Mutating a minibinder against a FeoA family protein

The target is a FeoA family protein from Clostridiaceae.

Target sequence: MKKVKLTLNHLRPGQTCVVLHIWGNKALRKRLIEMGITPGVQIKVHKYAPLGDPMELHLRGYSLAIARSAAMQIQVKILFRKKE

Starting binder sequence: NNEEEEEEEKERIINVLLDIIDALQEVLDAEESGKAMKYRKTLKRLARRFKRLINKADVGDEFLELLSDFENFIEKGLKGVEDIAEKIADLLV

The predicted pose of the binder on its target:
């Protein structure tokens, strides 16, 4: 393997990424786009719910929750930022 | 089965690389207090775990190069945190 595919589902609280691609059927992709999850958007994983699902995300200046199964359909690139 | 084991190996590699990213963030945060070197032991442990996983899996040269760069980063006093983090991010796409 030369690279490993990273999905939003892999990310931990505090990690930030940029969306590369969205898989899944047309209904799922439409819902994700309507929620603001589109290629090029930055997402920060805020936290998991107490049972580990759903994930709470911060993007576009607001927060939303998505199921981990939906997060598995979102290919991302992790971002590392020097904050200080 | 063989396919399931290969997927588990990929997941383990992803997870160790994300663990390394988290550790690099701790190093970066600790640079301001002068305490970054206390993470050297943790980083060495992560490097050994990463090495074991990529030796077991049939990986491309980019993974072997990253391991070498990460080991050098650890040996040379944790210099170039952002460079190592960017190399990891490039493999996780």
């Amino acid at each position: 393997m030369k690279k490993v595919k990273l999905t939003l589902n892999h990310l931990r609280p505090g990690q930030t990424c940029v969306v590369l691609h969205i898989w899944g059927n047309k209904a799922l992709r439409k819902r994700l786009i309507e929620m603001g999850i589109t290629p090029g958007v930055q997402i920060k994983v805020h936290k998991y719910a107490p049972l580990g699902d759903p994930m709470e995300l911060h993007l576009r200046g607001y927060s939303l929750a998505i199921a981990r199964s939906a997060a598995m359909q979102i290919q991302v690139k992790i971002l590392f930022r020097k904050k200080e | 089965n063989n396919e399931e084991e290969e997927e588990e190996e990929k997941e383990r590699i992803i997870n160790v690389l994300l663990d390394i990213i988290d550790a690099l963030q701790e190093v970066l945060d600790a640079e301001e207090s002068g305490k970054a070197m206390k993470y050297r032991k943790t980083l060495k442990r992560l490097a050994r775990r990463f090495k074991r996983l990529i030796n077991k899996a049939d990986v491309g040269d980019e993974f072997l190069e990253l391991l070498s760069d990460f080991e050098n980063f650890i040996e040379k006093g944790l210099k170039g945190v952002e460079d190592i983090a960017e190399k990891i991010a490039d493999l996780l796409v």

Every structure and outcome here is a computed view of the interface, and none comes from a laboratory measurement.

The V93F mutant is a poorer predicted binder than the starting design, which serves as the first reference. At the binder's C terminus, Val93 lies against target Lys3, Leu20 and Lys77 and makes backbone hydrogen bonds to Val4 and Gln75. Phenylalanine loses Lys3 and Gln75, suggesting that its ring fits less neatly.

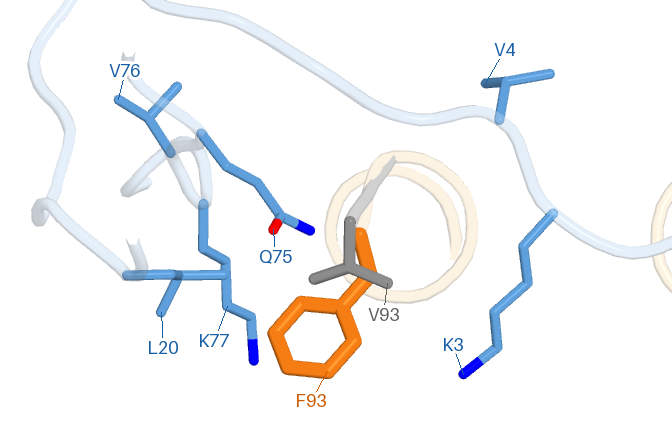
V93F, with the old side chain in gray, the new one in orange, and target residues including Lys3, Leu20, Gln75 and Lys77 in blue. In every panel, a dashed line is a polar contact in that particular model; a bond that most other predictions lack is treated as absent in the text.

Combining F63L and V81F has a negative predicted effect. Phe63, in binder helix 3, covers the target's N terminus from Met1 to Val4, while Val81, in helix 4, meets target Phe80. Neither replacement keeps a consistent contact, so either could be responsible.

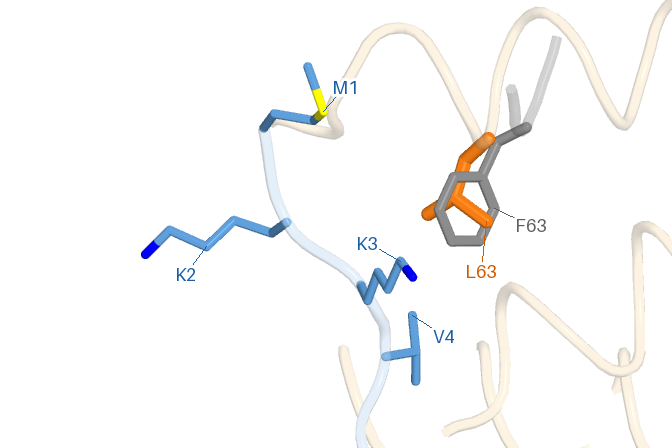
F63L beside target Met1, Lys2, Lys3 and Val4.

I14F scores far below the reference. Ile14, in binder helix 1, sits against target Val4 and His10. The phenylalanine trades His10 for Leu6, while binder Leu18 loses Leu6 and the binder's Asp58 and Gly60 lose their backbone bonds to target Met1. The ring may be displacing its neighbors.

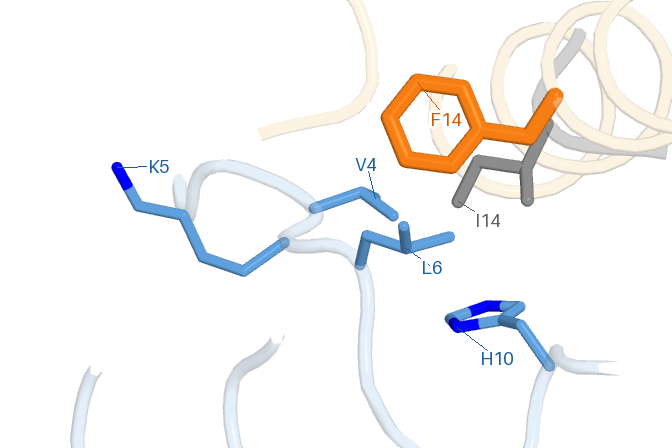
I14F with target Val4, Leu6 and His10.

The double mutant E82Q and L91I is a poorer predicted binder. In helix 4, Glu82 contacts target Phe80 and Lys82, but neutral glutamine retains only Phe80. Leu91 has a backbone hydrogen bond with target Val4, which isoleucine only grazes. This comparison alone cannot separate the two changes.

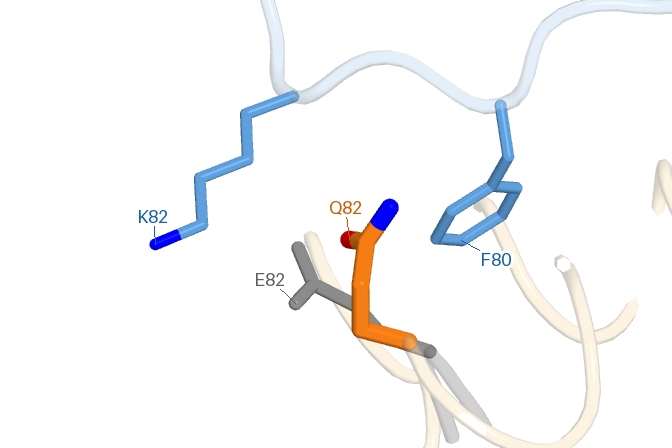
E82Q near target Phe80 and Lys82.

For E86A, the predicted effect is strongly negative. Glu86, in helix 4, forms a salt bridge with target Lys77 that alanine cannot make. The binder adopts a different pose, with Ala86 just brushing target Arg60, so the charge pair probably helps to position it.

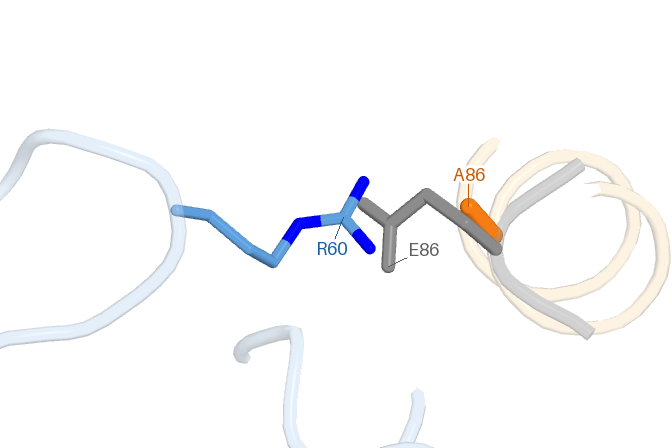
E86A and target Arg60, with the old binder overlaid on the new pose.

L91I alone scores above the reference and replaces it. Residue 91 again gives up its backbone bond with target Val4, and several contacts with Met1 disappear. However, binder Leu92 gains a backbone bond with target Leu6, and binder Ala89 reaches Lys77. This rearrangement may explain the gain, and the result implicates E82Q in the earlier double mutant.

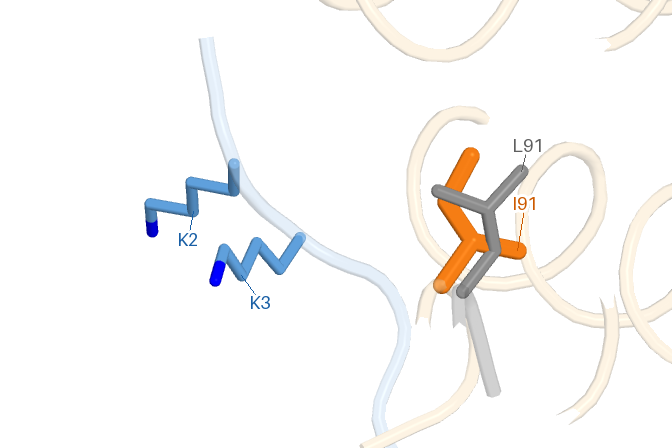
L91I near target Lys2 and Lys3.

With E62D and A85V, the design is a much poorer predicted binder. Glu62, in helix 3, has only a marginal contact with target Lys3, which the shorter aspartate loses. In helix 4, Val85 meets target Phe80 as alanine did, but binder Glu82 loses target Lys82. Crowding by valine is possible, though these modest changes do not explain so large a drop.

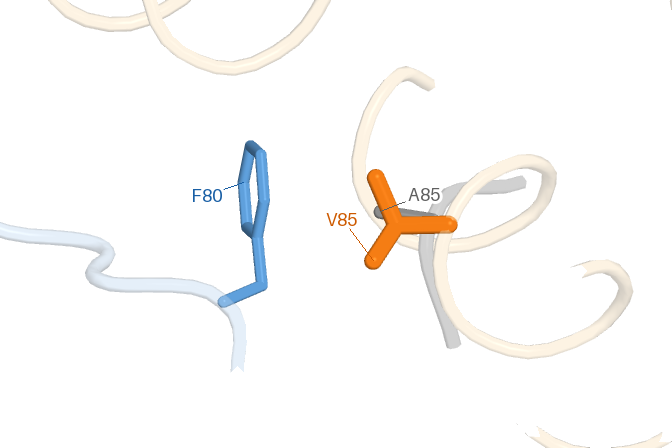
A85V against target Phe80.

A89E has a negative predicted effect. Ala89, in helix 4, nestles against target Lys77 and Ile78. Glutamate extends along Ile78, Leu79 and Phe80 and hydrogen bonds to the Phe80 backbone. Meanwhile, binder Glu86 loses its salt bridge with Lys77, and binder Leu92 its backbone bond with Leu6. The longer side chain seems to cost more than it adds.

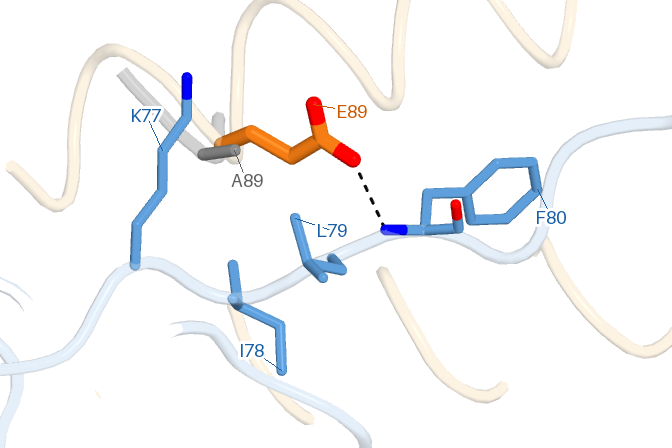
A89E alongside target Lys77, Ile78, Leu79 and Phe80.

The mutant carrying K10A and E31I, both in helix 1, is a better predicted binder and becomes the reference. Lys10 lies against target Val4, whereas alanine meets Met1, as binder Asp58 and Val59 now do again. Residue 31 has no lasting target contact in either form. Removing a positive charge near the target's lysine-rich N terminus could help, but neither mutation is tested alone.

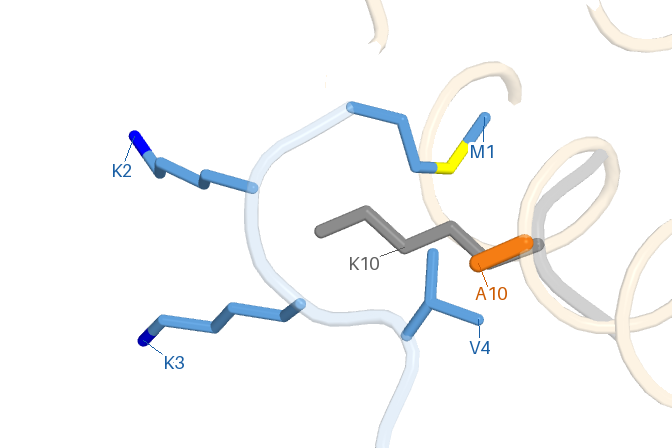
K10A beside target Met1, Lys2, Lys3 and Val4.

Adding L28Q and L92M has a positive predicted effect, and both are carried into a new reference. In helix 1, Gln28 keeps leucine's contacts with target Phe80 and Lys83. In helix 4, Met92 keeps both the packing and the backbone bond with target Leu6. Binder Ile13 gains target Val4 as some Met1 contacts fade. Polar glutamine may suit a lysine neighbor, and flexible methionine may settle more easily, but the contacts offer no clear explanation.

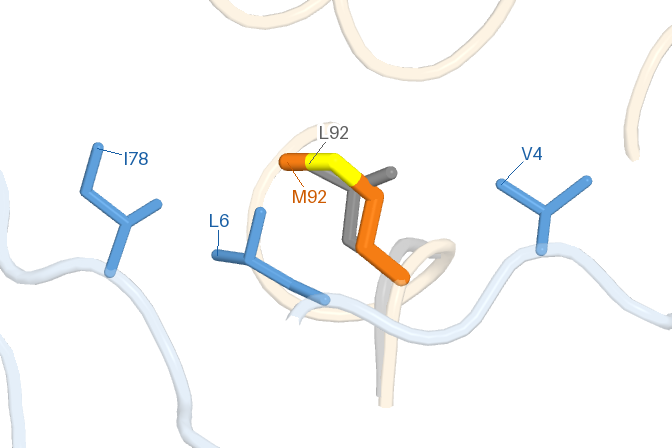
L92M with target Val4, Leu6 and Ile78.

D22Q together with F63E scores below the reference. Asp22, in helix 1, makes a salt bridge with target Arg12 and a hydrogen bond to Gln15, while glutamine manages only a faint touch on Arg12. Glutamate at 63 loses the ring's hydrophobic contact with target Val4. Either loss could account for the result.

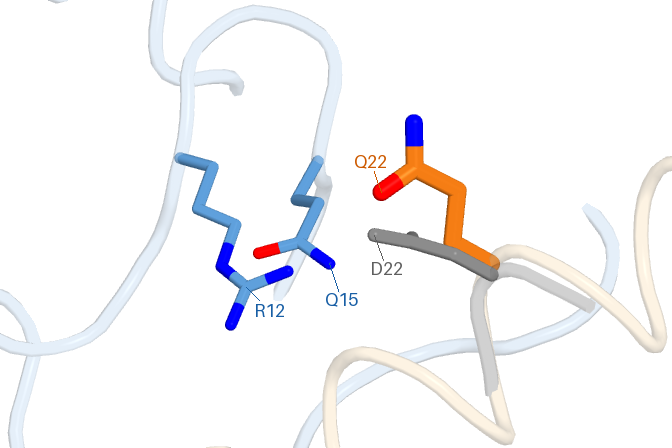
D22Q facing target Arg12 and Gln15.

The predicted effect of L24Y with E86R is strongly negative. In the reference, Leu24 of helix 1 rests on target Phe80 and Glu86 pairs with target Lys77. The mutant cannot be placed reliably on the target, so its contacts are unknown. Arginine would plausibly repel Lys77, consistent with the result of removing this acid in E86A, but the bulky tyrosine may contribute too.

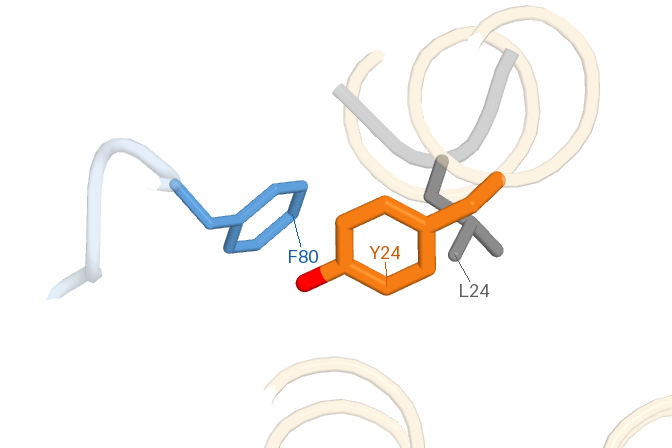
L24Y and target Phe80, with the mutant overlaid on the earlier design's pose.

I14T gives a poorer predicted binder. The smaller, more polar threonine keeps target His10 but loses Val4, which binder Met92 now contacts. The site appears to need isoleucine's hydrophobic reach to span both.

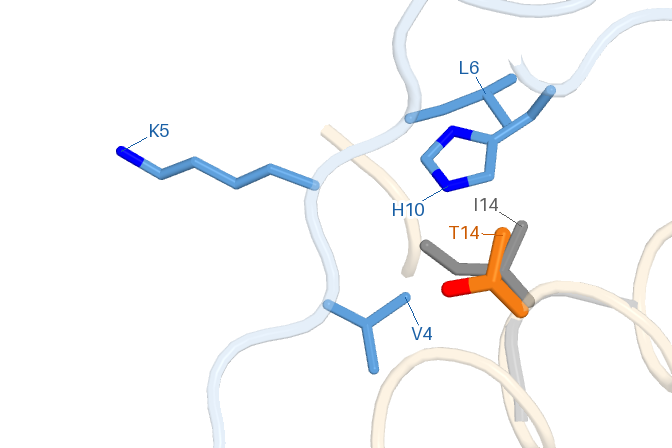
I14T with target Val4, Leu6 and His10.

I14W also scores below the reference. Tryptophan exchanges isoleucine's packing with target Val4 and His10 for Met1, Leu6 and a hydrogen bond to the Val4 backbone. Binder Ile13 and Phe63 lose Val4, and binder Leu18 loses Leu6. As with phenylalanine, a large ring seems to disturb the surrounding fit.

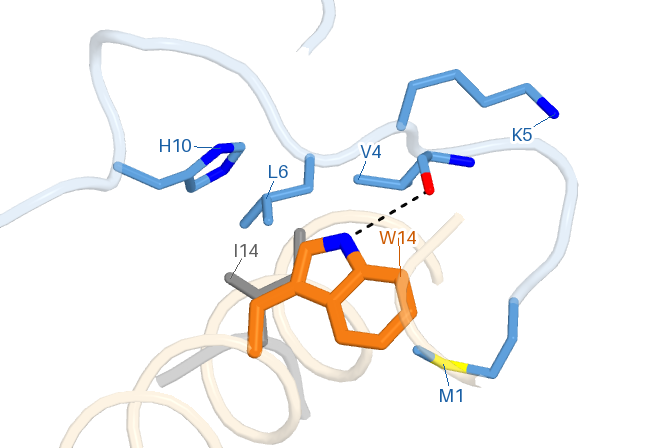
I14W among target Met1, Val4, Leu6 and His10.

Q25D scores about level with the reference and is not kept. Gln25, in helix 1, contacts target Phe80 and Arg81 and hydrogen bonds to the Arg81 backbone. Aspartate adds a salt bridge with Arg81 but loses Phe80, as does binder Gln28. The new charge pair and the lost packing may cancel.

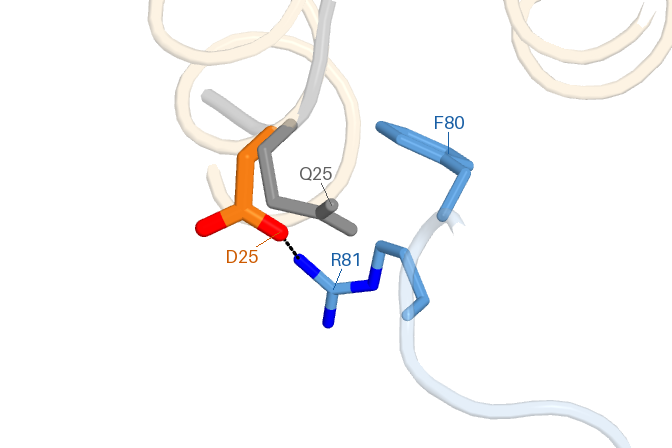
Q25D beside target Phe80 and Arg81.

Pairing A89V with M92L yields a poorer predicted binder. Valine adds target Ile78 to alanine's contact with Lys77, but binder Glu86 loses its salt bridge, as it did with A89E. Leu92 still touches target Leu6, without methionine's backbone bond. Position 89 may need to stay small, although the two effects cannot be separated.

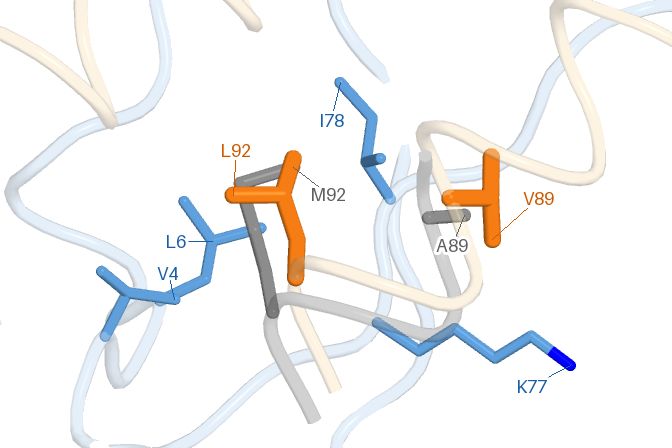
A89V and M92L with target Val4, Leu6, Lys77 and Ile78.

I91W with M92L has a negative predicted effect. Despite its size, tryptophan loses even isoleucine's light touch on target Val4. Leu92 again lacks the backbone bond with target Leu6, and binder Asp22 loses its salt bridge with Arg12. Leucine did make that backbone bond in an earlier reference, so its loss probably depends on the surrounding residues.

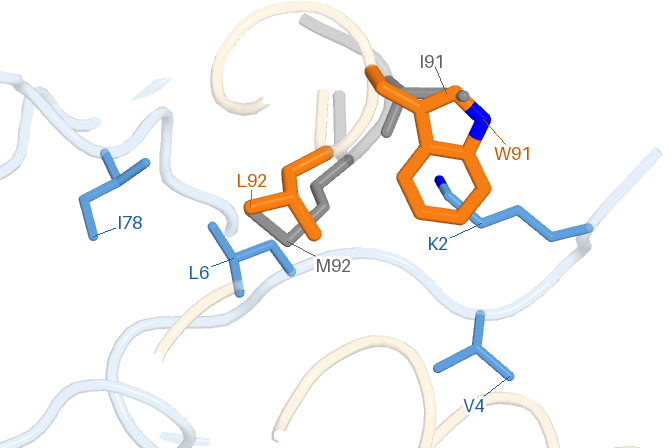
I91W and M92L with target Lys2, Val4, Leu6 and Ile78.

The I21N and F63E mutant scores below the reference. Ile21, in helix 1, only skims target Ile78 and Phe80, while asparagine sits against Ile78, a hydrophobic partner for a polar amide. Glu63 again loses target Val4. Every replacement of Phe63 removes this contact, though each comes with a second mutation.

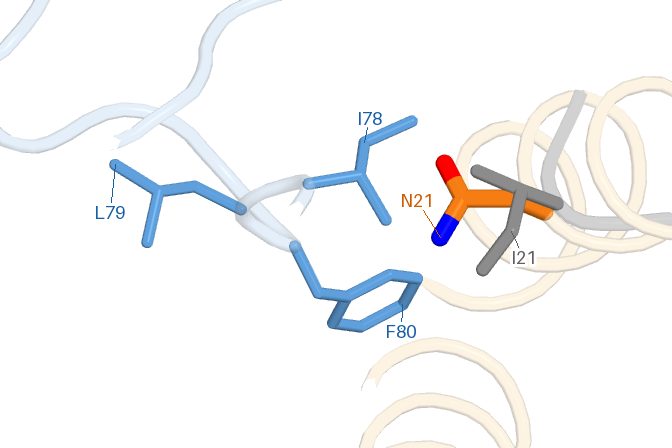
I21N near target Ile78, Leu79 and Phe80.

The best design therefore carries K10A, L28Q, E31I, L91I and L92M. It is a much better predicted binder than the starting design, and its interface is modelled with confidence.

Final binder sequence: NNEEEEEEEAERIINVLLDIIDALQEVQDAIESGKAMKYRKTLKRLARRFKRLINKADVGDEFLELLSDFENFIEKGLKGVEDIAEKIADIMV

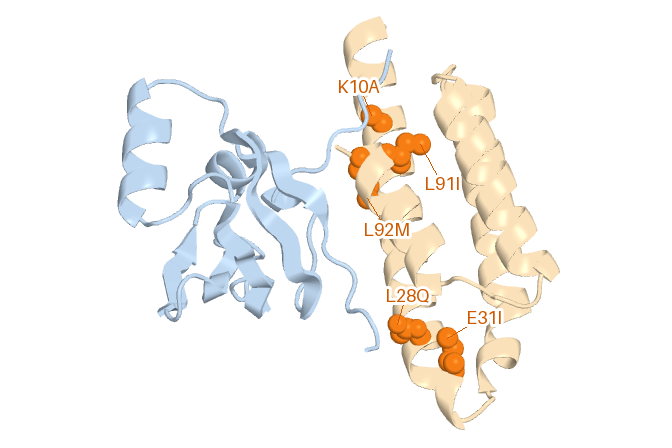
The final complex, with the target in pale blue, the binder in pale orange, and side chains that differ from the start as orange spheres.

Against this target, the predictions favor well-fitted hydrophobic side chains flanked by acids. The target's Val4, Leu6 and His10 are covered by binder Ile13, Ile14, Leu18, Phe63 and Met92. Position 14 does best as isoleucine, and isoleucine at 91 is favored over leucine, perhaps because it lets residue 92 form a backbone bond with Leu6. Compact Val93 fits against target Leu20 and Lys77. Target Phe80 is surrounded by binder Leu24, Gln25, Gln28, Val81, Glu82 and Ala85.

The target's basic residues call for negative partners on the binder: Glu86 and Asp90 for Lys77, Asp19 and Asp22 for Arg12, Asp29 for Arg81, Glu32 for Lys83, and Glu82 beside Lys82. The evidence is strongest for Glu86. The predictions argue against removing that charge, placing aromatic rings at 14 or 93, shrinking Ile14 to threonine, or putting glutamate at 89. Less certainly, because the mutations come in pairs, they also favor keeping Asp22, the ring of Phe63 and a small side chain at 85.